# Fitting an antibody to a DUF6916 domain

The site on this DUF6916 domain-containing protein from Burkholderiaceae mixes acidic and basic side chains with exposed nonpolar ones. A binder must cover the greasy patches while offering partners to the polar groups it takes out of water. All structures and binding outcomes here are computed, not measured.

Target sequence: MSVLPTHDELVQLLGQVLTIETADEAALPLTQTRLTDAPAGLPMDSSYDCYLAHFELPANVRLPQDTYRFRVPDGRHWLLFVSPTRPLASGAGTLCAVIHRKKSDDQAATGLATPHA

Starting antibody Fv: VH: EVQLLESGGGLVQPGGSLRLSCAASGFTFSSSEDSWVRQAPGKGLEWVSSIISRTGSTYYADSVKGRFTISRDNSKNTLYLQMNSLRAEDTAVYYCARHEHDDDDDGDVKHVWGQGTTVTVSS VL: QAVLTQPASLSASPGASASLTCTLRSGINVGKFIIYWYQQKPGSPPQYLLRYGSESDKQQGSGVPSRFSGSKDASANAGILLISGLQSEDEADYYCMIRYSHGWVFGGGTKLTVL

Backbone model:
């Protein structure tokens, strides 16, 4: 199980609804969210990738800055530290994660199927 | 009801430039992904570029990186594609498409396409 | 090796069912992707039909008849568009699409003929 999604995985998930759960082993559902953008960021150095994940929350839902479990409908999940950002004009809340991922860890980043051998 | 109308196509020589526009009507702004998709004569669909309305983030197909620039003027609700260093293989009908992330149970899923504008690159 | 492969053509009789496949390249697992489907009639722009990720993550396009449905065949590594109760107006080109490698990737399209 990967701790962090790769940038490719996030871009592939743009527009999708995920479930936000508590980060503990209980993984209690809190709300649904939509991943709406995953722009590139400024990496710490050449050995890292840096990218953001922007999420939109249902109307009148707010979540404080914290680490949550983000579950894709296909069963993949990641623990992401997120902060609230400026709400949409509709009043819907938003969250942003900033991800720094070491390039050498690409195979370990996801639940994508890879051959076991 | 959202409607998209492309304009700015025409005949241009290799190495030339064109700017395509896509005017949106019948819509209040929300979170969306606006895209250009092209179709060469007798061929399939090819994604060209996208821009995310909330963040301004842009994405490009490898075949157009460095030559094409997508942009959006939110005050005019208009999407643009600046095409430079045009090549014969850029000849196509160019569609704009809007994929809105707002699916608030009105049953109205807003994945809309314009009618297309034709770009011909020929010497 | 194309990321998505669709058969170039398919024929079926009115009232029958057509199963249109969208096969992902070896090494790309269909279980990880949402498959989008579009219909294009001659002289017209494409129109969105539906998307399918799983039974709990799917969406029908507005105004698209329920006889259009999506699924996946994991053993064939493919997305499937099923059209039941074929009608003459279903004759069109059909494209699948996935988000891959920072953008959209379309299949080559299938021309469906209703005879």
């Amino acid at each position: 199980m990967s701790v962090l999604p790769t940038h490719d995985e996030l871009v592939q998930l743009l527009g999708q609804v995920l479930t936000i759960e508590t980060a503990d082993e209980a993984a209690l559902p809190l709300t649904q969210t939509r991943l709406t953008d995953a722009p590139a960021g400024l990496p710490m150095d050449s050995s890292y990738d840096c990218y953001l994940a922007h999420f939109e929350l249902p109307a009148n839902v707010r979540l404080p800055q914290d680490t949550y479990r983000f579950r894709v409908p296909d069963g993949r999940h990641w623990l992401l530290f997120v902060s609230p950002t400026r709400p949409l004009a509709s009043g819907a809340g938003t969250l942003c994660a900033v991800i720094h991922r070491k390039k050498s860890d690409d195979q370990a980043a996801t639940g994508l199927a890879t051959p076991h051998a | 009801e959202v409607q998209l109308l492309e304009s700015g196509g025409g005949l241009v020589q290799p190495g030339g430039s064109l700017r395509l526009s896509c005017a949106a009507s019948g819509f209040t702004f929300s979170s969306s992904e606006d895209s250009w998709v092209r179709q060469a004569p007798g061929k399939g669909l090819e994604w060209v570029s996208s821009i995310i309305s909330r963040t301004g983030s842009t994405y490009y197909a490898d075949s157009v990186k460095g030559r094409f620039t997508i942009s959006r003027d939110n005050s005019k609700n208009t999407l643009y594609l600046q095409m430079n260093s045009l090549r014969a293989e850029d000849t196509a009908v160019y569609y704009c498409a809007r994929h809105e992330h707002d699916d608030d149970d009105d049953g109205d899923v807003k994945h809309v396409w314009g009618q297309g504008t034709t770009v011909t690159v020929s010497s | 090796q194309a990321v998505l492969t669709q058969p170039a053509s398919l024929s079926a009789s009115p009232g029958a069912s057509a199963s249109l496949t969208c096969t992902l390249r070896s090494g790309i697992n269909v279980g990880k992707f949402i498959i989008y489907w579009y219909q294009q009639k001659p002289g017209s722009p494409p129109q969105y039909l539906l998307r399918y990720g799983s039974e709990s993550d799917k969406q029908q396009g507005s105004g698209v008849p329920s006889r259009f449905s999506g699924s996946k065949d994991a053993s064939a590594n493919a997305g499937i568009l099923l059209i039941s109760g074929l009608q003459s107006e279903d004759e069109a080109d059909y494209y699948c699409m996935i988000r891959y490698s920072h953008g959209w990737v379309f299949g080559g399209g299938t021309k469906l003929t209703v005879l």

H: and L: mark the binder's heavy and light chains, each numbered sequentially, and target residues have no prefix. Each step is compared with the parent, the best design so far.

## The light chain near Leu14 and CDR-H2 near Asp37

Step 1 pairs L:Y36R with L:R99K, and predicted affinity is severely compromised. In the parent, L:Arg99 of CDR-L3 rests against Leu14 and hydrogen-bonds to its backbone, while L:Tyr36 of CDR-L1 grazes the same residue. The variant cannot be placed reliably, and the effects of the two replacements cannot be separated.

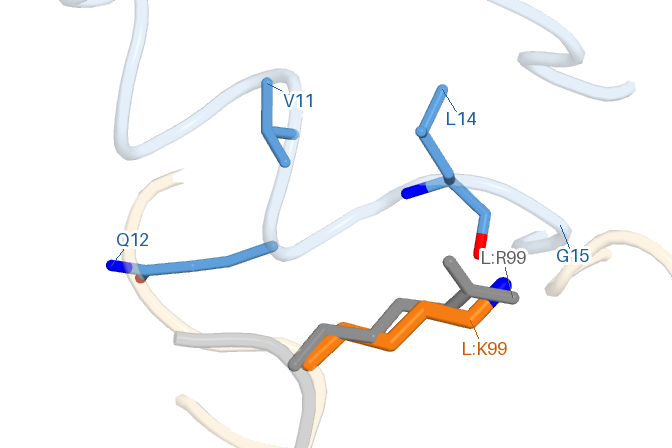
L:R99K on the parent's pose, with the old side chain gray, the new one orange, and target Val11, Gln12, Leu14 and Gly15 blue. The close-ups each come from a single predicted structure, whose polar contacts are dashed; the text goes by what most predictions agree on, which may be fewer bonds.

In step 2, H:R54S with H:H111L leaves computed affinity diminished versus the parent. H:Arg54 of CDR-H2 lies against target His54, Leu88 and Thr94, whereas H:His111 of CDR-H3 makes no lasting contact. With no dependable new pose, lost packing and an indirect change in CDR-H3 both remain possible.

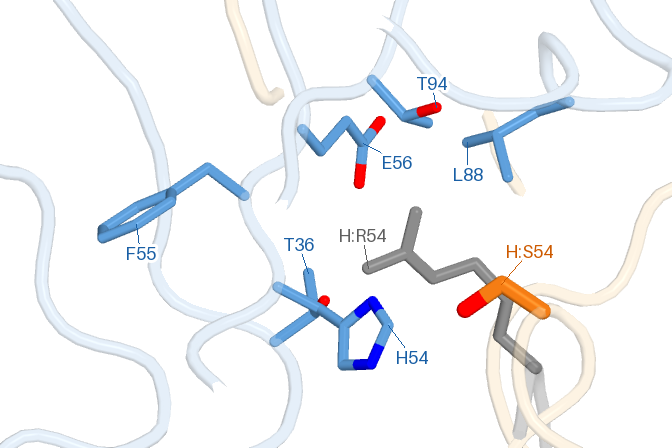
H:R54S near target His54, Leu88 and Thr94.

For step 3, the model says L:R99T alone greatly weakens the interface. No clear binding geometry emerges. Threonine is short and branched, so it probably cannot reproduce arginine's combination of nonpolar contact and backbone hydrogen bonding at Leu14.

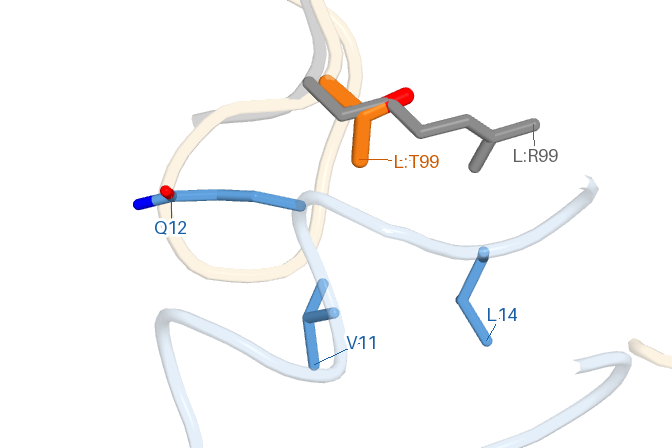
L:R99T on the parent's pose, beside target Val11, Gln12 and Leu14.

Step 4 combines H:R54K and H:S57R, and expected affinity is badly compromised. The small hydroxyl of H:Ser57 hydrogen-bonds to Asp37, as do H:Thr55 and H:Tyr59. Arginine suits an aspartate in charge but may crowd this cluster, although the pose is uncertain and the lysine could also contribute.

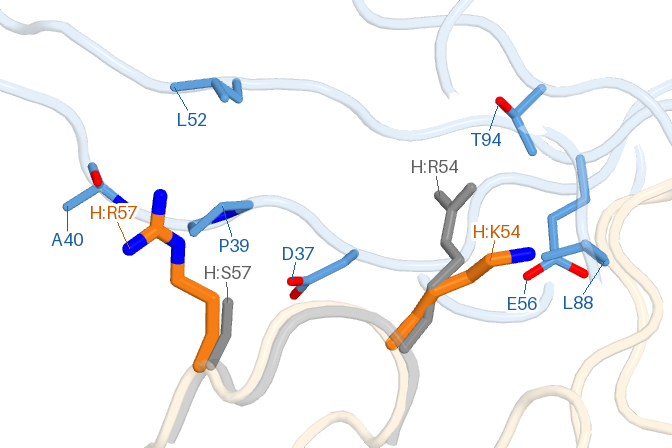
H:R54K and H:S57R on the parent's pose, near target Asp37, Pro39, Glu56 and Leu88.

With H:Y59I and L:R99I in step 5, predicted affinity falls far below the parent's. Isoleucine side chains can supply neither the hydrogen bond to Asp37 nor the one to the Leu14 backbone. The variant finds no convincing pose, suggesting that nonpolar bulk is insufficient at one or both positions.

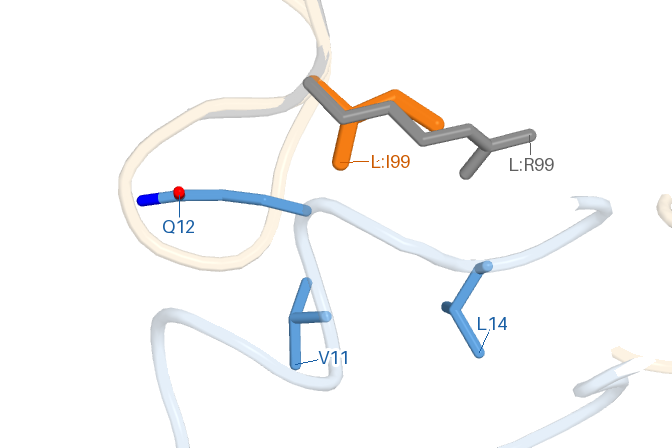
L:R99I on the parent's pose, beside target Val11, Gln12 and Leu14.

In step 6, the model says H:R54A with L:H102Y leaves binding strength about the same. H:Ala54 touches Thr36 in place of arginine's wider contacts. In CDR-L3, L:His102 meets His7 and Val11 and hydrogen-bonds to Asp8, whereas tyrosine directs both its packing and its hydrogen bond to His7. The pose shifts, and gains may offset losses. The starting design remains the parent.

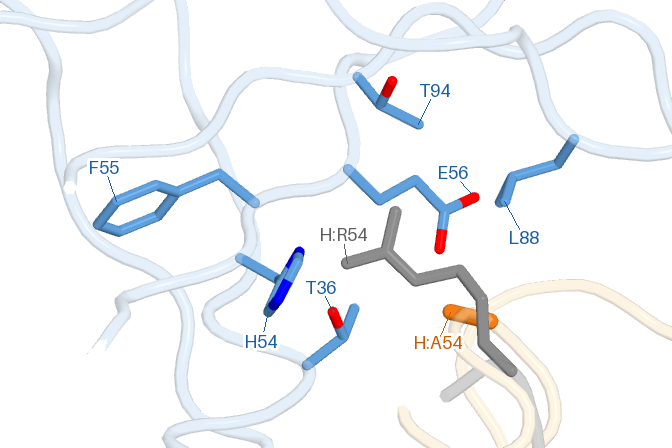
H:R54A near target Thr36, His54, Leu88 and Thr94.

## CDR-H3 around Arg34 and the neighboring light-chain loops

Step 7 makes the single replacement H:H101Y, and predicted affinity is improved. Histidine at this CDR-H3 position leans on Arg34, while tyrosine keeps that contact and also reaches Gly15 and Thr36. The larger ring plausibly covers this stretch of strand better. Elsewhere, L:Ser56 gains a hydrogen bond to the Pro73 backbone, and close approaches between positive charges disappear: L:Lys32 with Arg76, and L:Arg51 with Arg34. This variant becomes the parent.

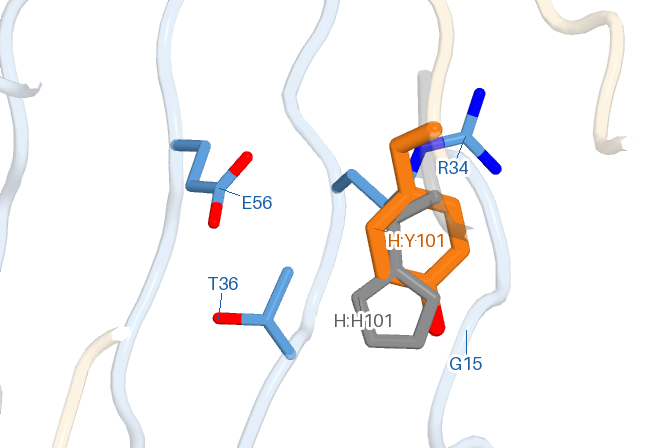
H:H101Y beside target Gly15, Arg34, Thr36 and Glu56.

In step 8, L:Y36R alone leaves computed affinity sharply diminished. In this parent, L:Tyr36 hydrogen-bonds to Gln16. Arginine can also donate hydrogen bonds, yet the variant has no trustworthy pose. A flexible, charged chain seems a poor substitute for the neutral ring, which may also account for part of the loss in step 1.

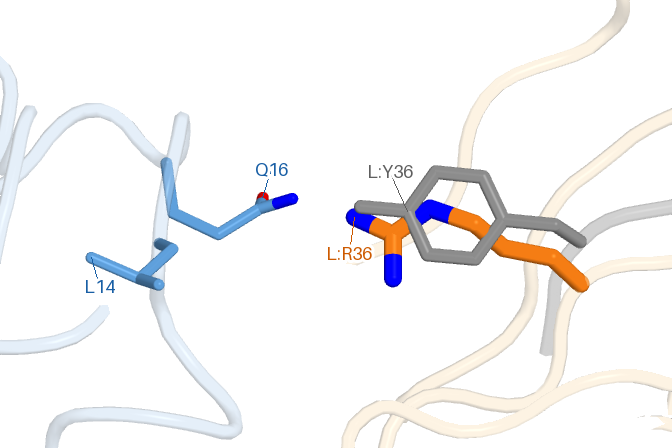
L:Y36R beside target Leu14 and Gln16.

For step 9, the model says H:Y101T with L:S54K greatly weakens the interface. Threonine removes the ring spanning Gly15, Arg34 and Thr36. L:Ser54 of CDR-L2 only brushes Asp74, and any attraction that lysine offers there fails to rescue the pair. The lost ring is a likely cause, but the new contacts are unresolved.

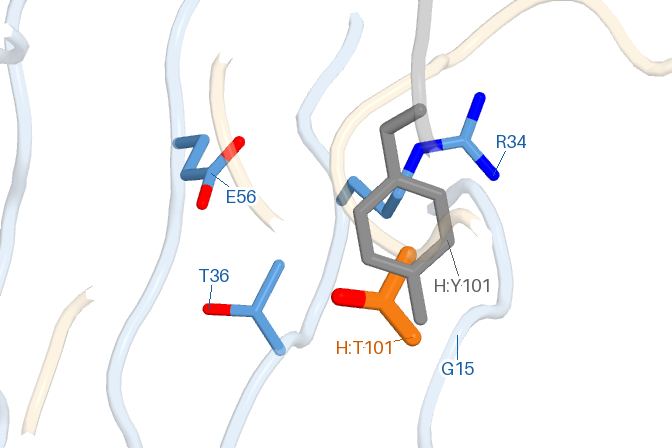
H:Y101T on the parent's pose, beside target Gly15, Arg34 and Thr36.

Step 10 joins H:Y59S to L:S56P, and predicted affinity is severely compromised. Both original residues make hydrogen bonds, H:Tyr59 to Asp37 and L:Ser56 to the Pro73 backbone. Serine keeps a hydroxyl but lacks tyrosine's reach, while proline cannot donate a hydrogen bond and constrains its loop. Either could explain why the variant does not settle on the target.

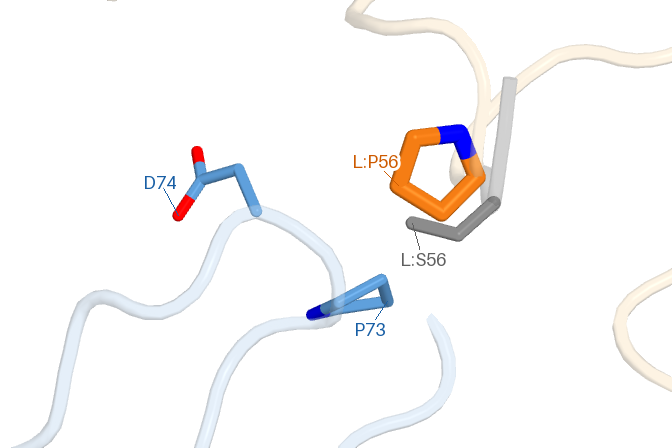
L:S56P beside target Pro73 and Asp74.

With H:V109Y and L:R99L in step 11, expected affinity is much diminished versus the parent. L:Arg99 lies against Gln12 and Leu14, and leucine cannot keep its hydrogen bond to the Leu14 backbone. H:Val109 only skims Gly15 and Arg34, and without a reliable pose it is unclear whether tyrosine fits there. The result agrees with step 3 on the value of the arginine.

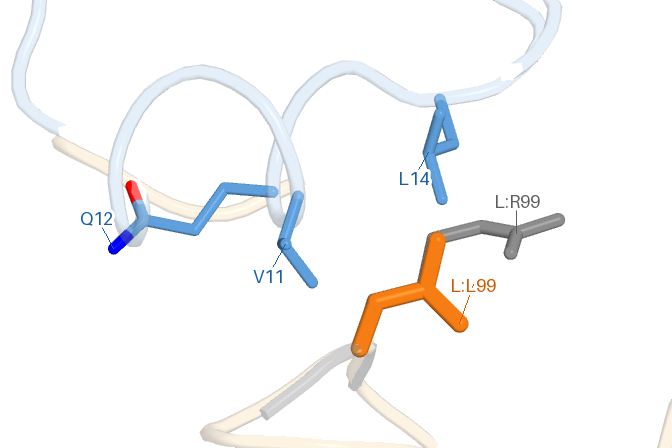
L:R99L on the parent's pose, beside target Val11, Gln12 and Leu14.

In step 12, the model says H:D106F with L:F33K greatly strengthens the interface. H:Asp106 of CDR-H3 has no persistent partner, but phenylalanine settles among Val17, Gln32, Thr33, Arg34, Glu56, Leu57 and Pro58. In CDR-L1, L:Lys33 keeps the old ring's contact with Gln12 and adds a salt bridge to Asp8. The backbones of L:Ile34 and L:Arg99 also gain hydrogen bonds to Gln12, while L:Ser56 loses its bond to Pro73.

A ring now meets a partly nonpolar patch, and a positive charge meets an acid on the helix. Both matches plausibly help, though their shares are unknown, and both replacements are carried forward.

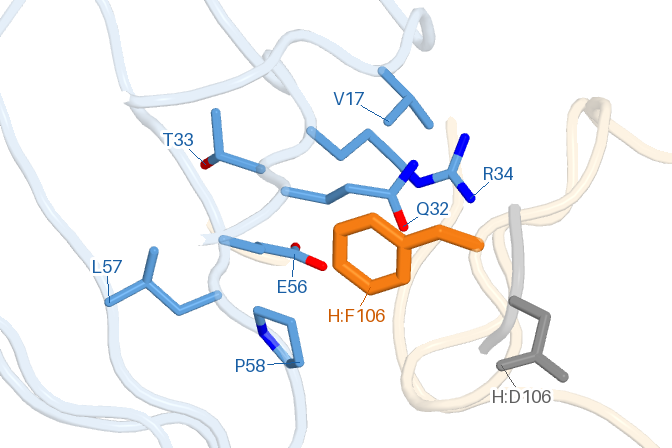
H:D106F among target Val17, Gln32, Thr33, Arg34, Glu56, Leu57 and Pro58.

Step 13 pairs H:Y59F with H:Y101E, and computed affinity is heavily compromised. Phenylalanine lacks the hydroxyl that bonds to Asp37, and glutamate gives up the ring covering Gly15, Arg34 and Thr36. Although glutamate could in principle pair with Arg34, no credible pose results. Either loss may be responsible.

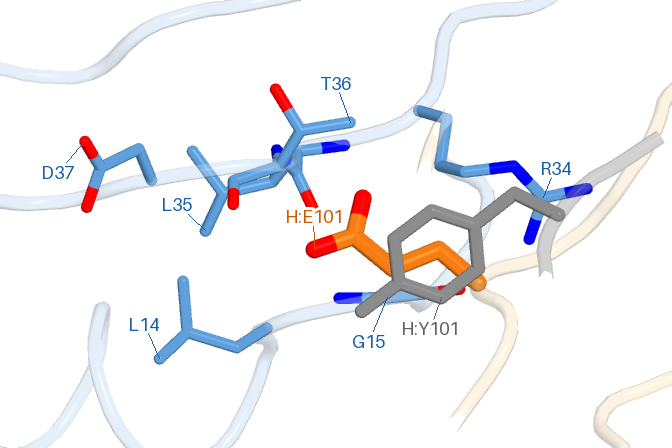
H:Y101E on the parent's pose, near target Gly15, Arg34, Thr36 and Asp37.

## The rim near Leu88, Val72 and Asp8

In step 14, H:R54S with L:D57L gives predicted affinity improved over the parent. H:Ser54 keeps contact with Leu88 but gives up arginine's hydrogen bonds to target His54, Thr85 and Thr94. In CDR-L2, L:Asp57 scarcely reaches Gln16, whereas leucine nestles against Gln16, Val72 and Asp74.

Trading an acid near Asp74 for a nonpolar side chain is a plausible source of the gain. H:R54S also appears in the unfavorable pair of step 2, so its own effect remains unclear. Both replacements pass into the new parent.

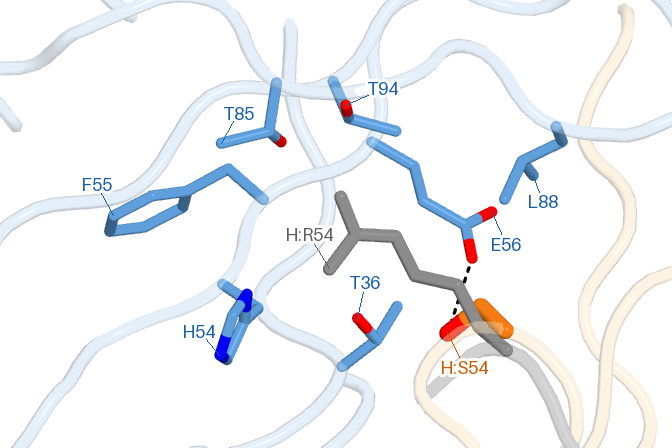
H:R54S near target His54, Thr85, Leu88 and Thr94.

For step 15, the model says L:K32D leaves the interface about as strong as before. Lysine and aspartate at this CDR-L1 position both make only glancing contact with Asp8 and Gln12, which may be why reversing the charge matters so little. The parent is kept.

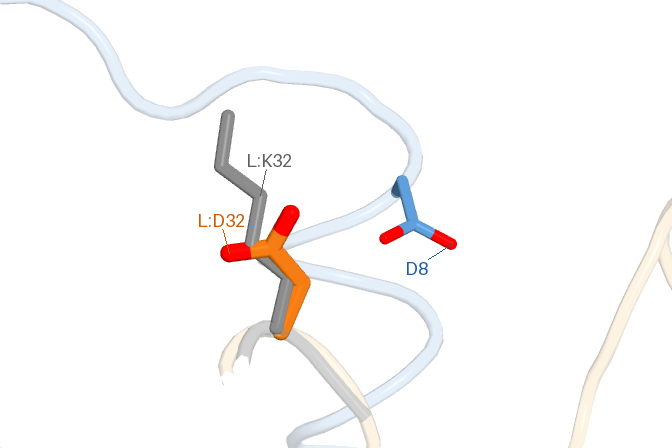
L:K32D near target Asp8.

## The interface as a whole

The best design comes from step 14 and carries H:R54S, H:H101Y, H:D106F, L:F33K and L:D57L. It is predicted to bind far better than the start, and its interface is modelled with confidence.

Final antibody Fv: VH: EVQLLESGGGLVQPGGSLRLSCAASGFTFSSSEDSWVRQAPGKGLEWVSSIISSTGSTYYADSVKGRFTISRDNSKNTLYLQMNSLRAEDTAVYYCARHEYDDDDFGDVKHVWGQGTTVTVSS VL: QAVLTQPASLSASPGASASLTCTLRSGINVGKKIIYWYQQKPGSPPQYLLRYGSESLKQQGSGVPSRFSGSKDASANAGILLISGLQSEDEADYYCMIRYSHGWVFGGGTKLTVL

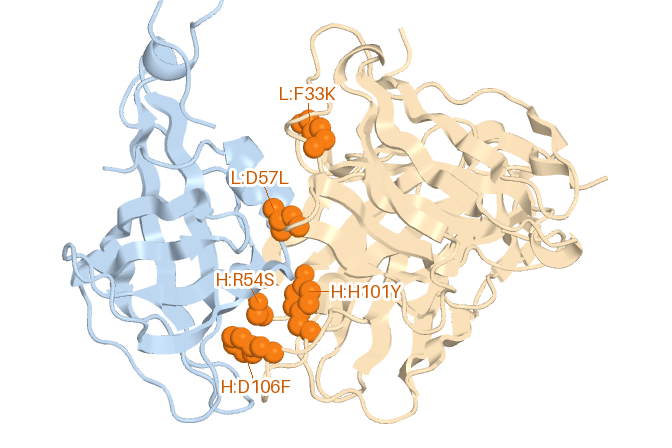
The whole final complex, with the target pale blue, the binder pale orange, and side chains that differ from the start as orange spheres.

The predictions favor aromatic rings in CDR-H3, with H:Tyr101 across Gly15, Arg34 and Thr36, and H:Phe106 against Val17, Leu57 and Pro58. They also favor a positive L:Lys33 facing Asp8 and a nonpolar L:Leu57 beside Val72. Of these gains, only that of H:Tyr101 is established by a single replacement.

The modelled interface is best served by keeping the long L:Arg99 at Leu14, the ring of L:Tyr36, and the hydroxyls of H:Thr55, H:Ser57 and H:Tyr59 around Asp37, although support for that cluster comes only from contacts and paired replacements. There appears to be more freedom at H:54 and L:32. The predictions argue against shortening L:Arg99, putting arginine at L:36, removing the ring at H:101, or giving up a well-placed contact merely because an opposite charge lies nearby.